The target is 2-amino-4-hydroxy-6-hydroxymethyldihydropteridine pyrophosphokinase from Bacteroidales, an enzyme of folate biosynthesis. The site, formed mostly by loops toward its C-terminus, is engaged by a 113-residue nanobody.

Target sequence: MKTTANVQTSQNSSRKNKVFLALGSNLGDRDALLDAAEALIGRRVGKIVAKSSRFENPAAGFKSDNDFLNEAIEVATVLSPQSLLSEINGIERCLGRERKSMACEYHDRTMDIDIIYYGDAIINEPQLVVPHPRMAERMFVLQPLNEIAPGFVHPLLHRTSSELLASLQSG

Starting nanobody: DVQLVESGGGLVQPGGSLRLSCAASESIFRNNYMAWYRQGPGEQRELVAVITSGGLTNYADSVKGRFTISRDNAKNMVYLLMSNLRPEDTAVYYCNRVDGNPWGQGTQVTVSS

Predicted starting complex, target first:
Amino acid sequence: MKTTANVQTSQNSSRKNKVFLALGSNLGDRDALLDAAEALIGRRVGKIVAKSSRFENPAAGFKSDNDFLNEAIEVATVLSPQSLLSEINGIERCLGRERKSMACEYHDRTMDIDIIYYGDAIINEPQLVVPHPRMAERMFVLQPLNEIAPGFVHPLLHRTSSELLASLQSG
Amino acid sequence: DVQLVESGGGLVQPGGSLRLSCAASESIFRNNYMAWYRQGPGEQRELVAVITSGGLTNYADSVKGRFTISRDNAKNMVYLLMSNLRPEDTAVYYCNRVDGNPWGQGTQVTVSS
Repeated sequence: MKTTANVQTSQNSSRKNKVFLALGSNLGDRDALLDAAEALIGRRVGKIVAKSSRFENPAAGFKSDNDFLNEAIEVATVLSPQSLLSEINGIERCLGRERKSMACEYHDRTMDIDIIYYGDAIINEPQLVVPHPRMAERMFVLQPLNEIAPGFVHPLLHRTSSELLASLQSG
Repeated sequence: DVQLVESGGGLVQPGGSLRLSCAASESIFRNNYMAWYRQGPGEQRELVAVITSGGLTNYADSVKGRFTISRDNAKNMVYLLMSNLRPEDTAVYYCNRVDGNPWGQGTQVTVSS
């Protein structure tokens, strides 16, 4: 079991990192928004190596006219975890500027992008926790992740995506 | 800084048991991986056990089968039940969210005959 915090981000290297992102949209043309997010990720983050099918899921924690459409993607990136987060936040704002829900109650969202894994890194900063702290409790993350990376091992839980999904399904 | 308070350590003979407790502030505890770490003399702090907000756990190989991590989300408490203790388990034990700051004072566990 590892106790190392950050991966070698202080060295000037061009290494590419295997990253898994979870994407979700529940407003407007959800497929078009996911397509746009993928295009922006390809340009600003790195090469998309794999993408899952898109799964329809109930809107989390509130009533909505639209269910979420969720997917997972694998991206190869040279961005640091912090730069990755910055780019992701920018993409979310770009795609949801006019429609993004704000304020004190949970509303429908145009585009959500979460960092699930950043290689085998373990990161715990105020706005950046990797692996995502609730991924093992979320069917809408584990199901698409299992499609593209069933054997990827969670660096804290030491279980594969398929094992995590099975654990969540049995209870 | 009283954001993390570890307790329950002590002196115990090999084969004995101890239960450690950790009170965490809500900001450290809520929706985070929580963990126990330990640091022996002259050693780096190492992860011993981790638990998700939903109760899924993992353990370092050296303690697997002997230690049990648990949490009480209503009380913001994390526990470590240690059984069949060995001299090599001697360390200061800390709880935290994974790789978080700040750290508590820890609680000393000493296993000696």

Numbering runs sequentially along each chain, without an antibody scheme. All structures and outcomes here are computed predictions, not laboratory measurements. Each design makes one edit to the incumbent, the best design so far.

## Design 1: Y33R

Relative to the starting nanobody, Y33R greatly weakens the predicted association. In CDR1, Tyr33 lies against the target's His132, Pro133, His154 and Leu156, hydrogen-bonding to His154 and the His132 backbone. With arginine, no reliable binding arrangement emerges. A flexible, charged chain probably cannot replace a ring that supplies both packing and precisely placed hydrogen bonds.

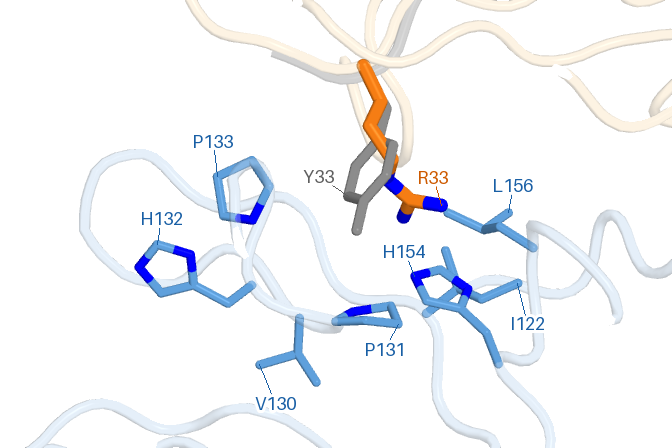
Y33R overlaid on the incumbent's pose near target His132, Pro133, His154 and Leu156, with the old side chain gray, the new one orange and target residues blue. Only one of the repeated predictions is pictured each time, with dashes for its possible hydrogen bonds; the description keeps to bonds found in a majority of the models.

## Design 2: V98Y

V98Y sharply weakens predicted binding. Val98, in CDR3, touches target Leu156 while its backbone hydrogen-bonds to target Asn124. The tyrosine variant cannot be placed with confidence, perhaps because the ring does not fit without displacing that backbone.

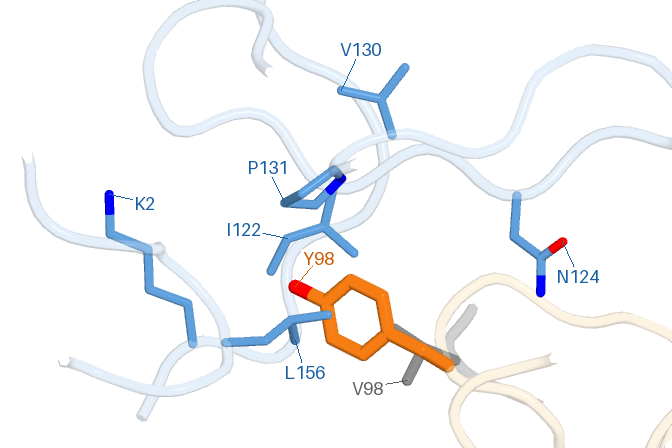
V98Y overlaid on the incumbent's pose, with target Ile122, Asn124 and Leu156.

## Design 3: N58K

For N58K, predicted affinity is far lower. In CDR2, Asn58 rests against target Leu157 and His158 and hydrogen-bonds to His158 and the Leu156 backbone. Lysine leaves the complex uncertain. Being longer, with a side chain that cannot accept hydrogen bonds, it is likely a poor substitute for the compact amide.

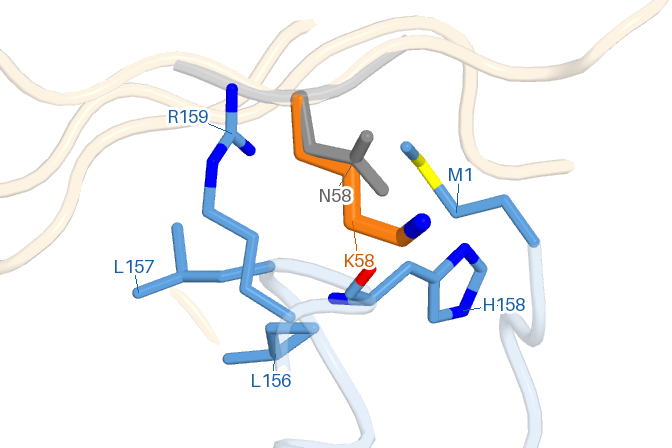
N58K overlaid on the incumbent's pose, beside target Leu156, Leu157 and His158.

## Design 4: V98W

Compared with the incumbent, V98W makes the modelled association much weaker. No dependable pose remains to show what becomes of valine's contacts with target Asn124 and Leu156. As with tyrosine, a large ring may be the wrong shape for this CDR3 position.

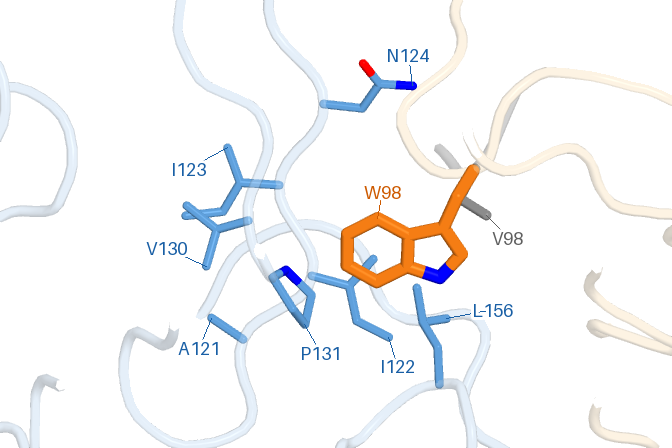
V98W overlaid on the incumbent's pose, among target Ile122, Asn124, Pro131 and Leu156.

## Design 5: G54R

G54R is predicted to weaken binding severely. The backbone of CDR2's Gly54 hydrogen-bonds to target Glu137. Arginine might seem a natural partner for that acid, yet the variant has no well-defined placement. The loop may need glycine's small size or its unusual backbone freedom.

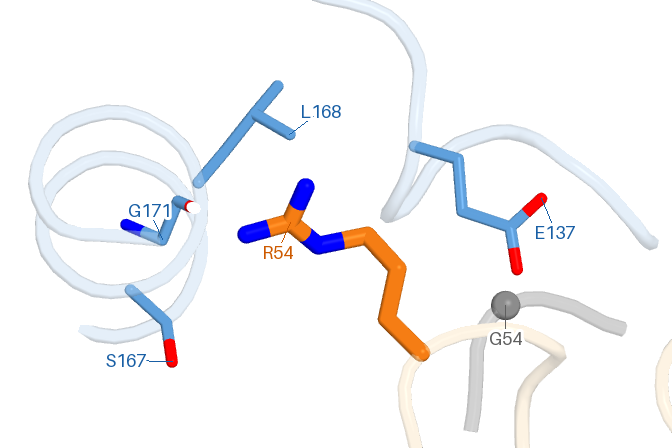
G54R with target Glu137, Ser167 and Leu168.

## Design 6: T57M

With T57M, computed affinity goes down. Both threonine and methionine at this CDR2 position make a backbone hydrogen bond to target Arg159, so the contacts do not explain the loss.

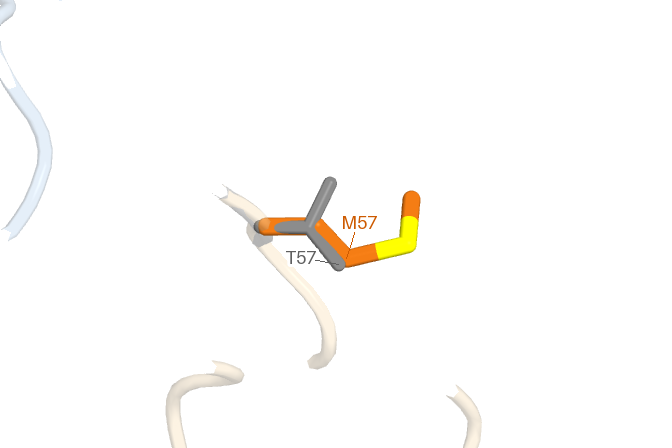
T57M, with no target residue near enough to be drawn.

## Design 7: L56S

Against the incumbent, L56S greatly loosens the predicted association. Leu56 in CDR2 leans on target Arg159, whereas the serine variant finds no convincing pose. Arginine offers a hydrocarbon stretch as well as a charge, and small, polar serine probably cannot cover it as leucine does.

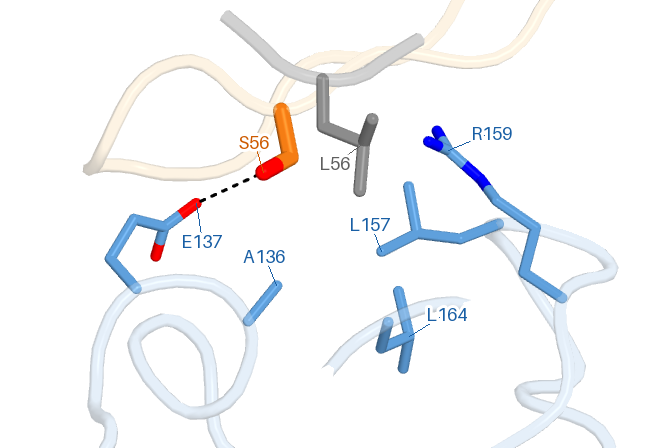
L56S near target Leu157, Arg159 and Leu164.

## Design 8: V98L

V98L weakens modelled binding by a wide margin. Leucine is hydrophobic like valine, but the defined fit against target Asn124 and Leu156 gives way to an uncertain complex. Together with the aromatic edits, this suggests that the position needs valine's compact, beta-branched shape.

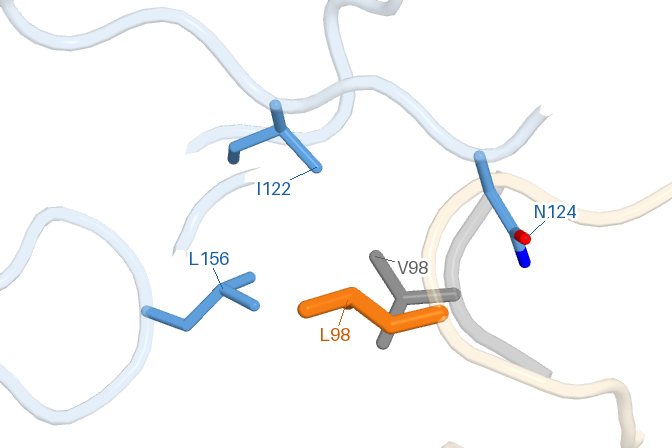
V98L overlaid on the incumbent's pose, with target Ile122, Asn124 and Leu156.

## Design 9: Y33F

Predicted affinity falls steeply with Y33F. Phenylalanine keeps the CDR1 ring and lacks only the hydroxyl, yet the nanobody is no longer reliably positioned. The likely lesson is that tyrosine's hydrogen bonds to target His154 and the His132 backbone matter, and ring packing alone is insufficient.

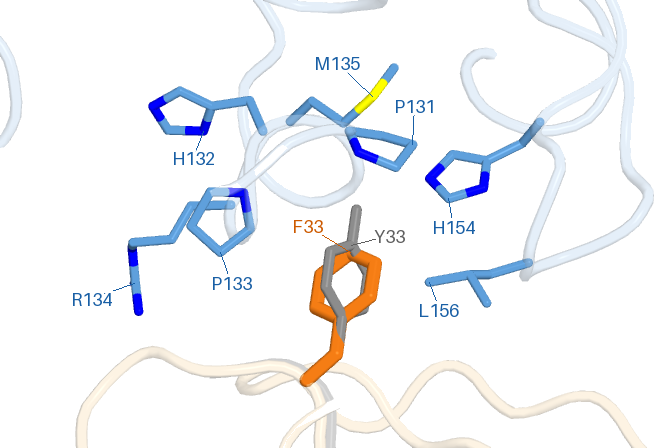
Y33F among target His132, Pro133, His154 and Leu156.

## Design 10: Y59M

Relative to the incumbent, Y59M strengthens the predicted association. Neither tyrosine nor methionine at this CDR2 position keeps a consistent contact with the target, so the contacts leave the gain unexplained. An indirect effect on the neighboring loop is possible. Y59M is carried forward in the new incumbent.

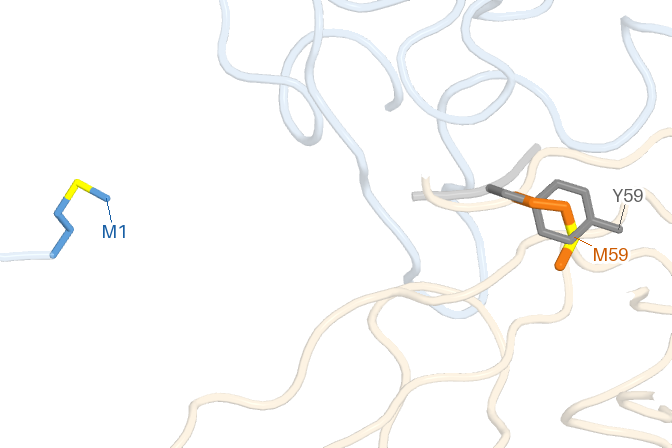
Y59M with target Met1.

## Design 11: G54F

G54F greatly weakens expected binding. Where glycine offers its backbone to target Glu137, phenylalanine yields no trustworthy arrangement. A charged and an aromatic side chain now fare alike, which points to limited room or backbone geometry more than to charge.

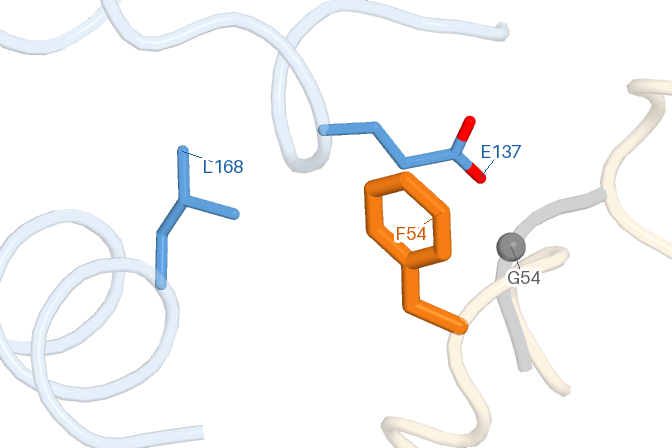
G54F beside target Glu137 and Leu168.

## Design 12: D99N

For D99N, predicted affinity is up. Asp99 in CDR3 only grazes target Ile122 and Asn124, while Asn99 hydrogen-bonds to the Ile122 backbone. An amide can donate a hydrogen bond to a backbone carbonyl, which a charged carboxylate cannot, and this plausibly explains the gain. D99N joins Y59M in the incumbent.

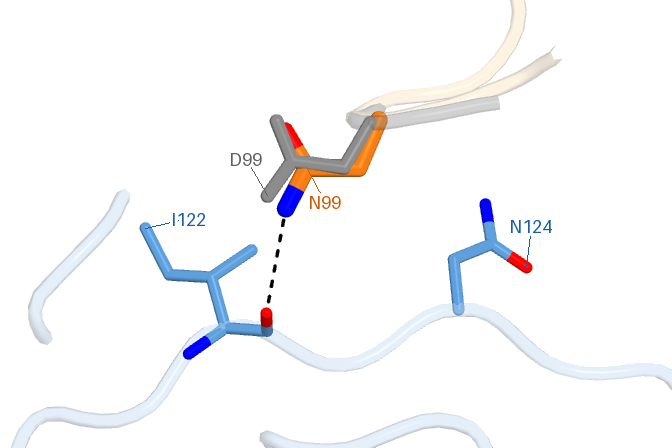
D99N beside target Ile122 and Asn124.

## Design 13: S53I

Compared with the incumbent, S53I tightens the modelled association. Ser53 in CDR2 hydrogen-bonds to target Glu137. Isoleucine gives up that bond and settles against target Pro133 and Arg134. Covering the proline ring and part of the arginine appears to be worth more than the polar contact. The incumbent now carries S53I as well.

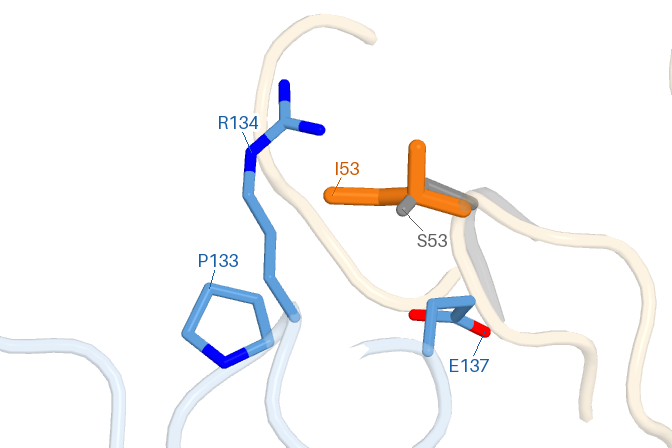
S53I with target Pro133, Arg134 and Glu137.

## Design 14: I53A

I53A weakens predicted binding. Alanine still touches target Arg134 but no longer reaches Pro133. This supports the idea that isoleucine helps through its nonpolar reach, beyond simply removing serine's hydroxyl. Ile53 stays.

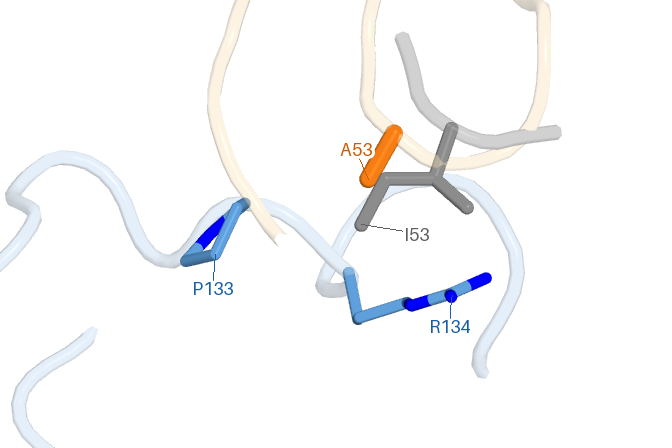
I53A beside target Pro133 and Arg134.

## Design 15: T57W

With T57W, computed affinity is essentially flat. Thr57's backbone hydrogen bond to target Arg159 is lost, and tryptophan only brushes target Leu157 and Arg159. Elsewhere, the nanobody's Val50 gains contact with target Leu156, so loss and gain may offset each other. The incumbent keeps Thr57.

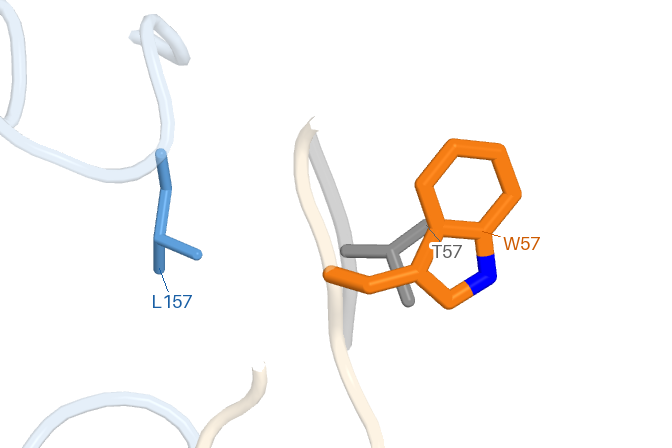
T57W near target Leu157.

## What the predictions favor

The best design combines S53I, Y59M and D99N. It is predicted to bind far better than the starting nanobody, with a confidently modelled interface.

Final nanobody: DVQLVESGGGLVQPGGSLRLSCAASESIFRNNYMAWYRQGPGEQRELVAVITIGGLTNMADSVKGRFTISRDNAKNMVYLLMSNLRPEDTAVYYCNRVNGNPWGQGTQVTVSS

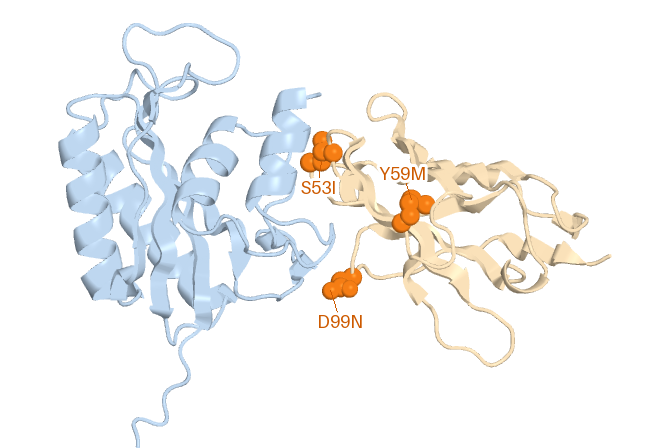
The whole final complex, with the target pale blue, the nanobody pale orange and the side chains changed by S53I, Y59M and D99N as orange spheres.

The predictions favor a binder that preserves a closely fitted core. Tyr33 supplies a ring and a hydroxyl to the surface around target His132, Pro133 and His154. Gly54 presents its backbone to target Glu137, Leu56 gives nonpolar cover to target Arg159, and Asn58 offers a short amide to target His158 and the Leu156 backbone. Compact Val98 fits against target Leu156 while its backbone bonds to target Asn124.

Around that core, they favor a hydrophobic side chain at nanobody position 53 that reaches target Pro133, and a neutral hydrogen-bond donor at 99 for the backbone of target Ile122. Methionine is preferred to tyrosine at 59, without an evident contact to explain it, and neither replacement at 57 improves on threonine.

They disfavor bulky residues at nanobody position 54, enlarging Val98, swapping Leu56 for a small polar residue, and long, positively charged side chains at 33 or 58. Even conservative edits in the core, such as removing the hydroxyl of Tyr33, are predicted to be costly.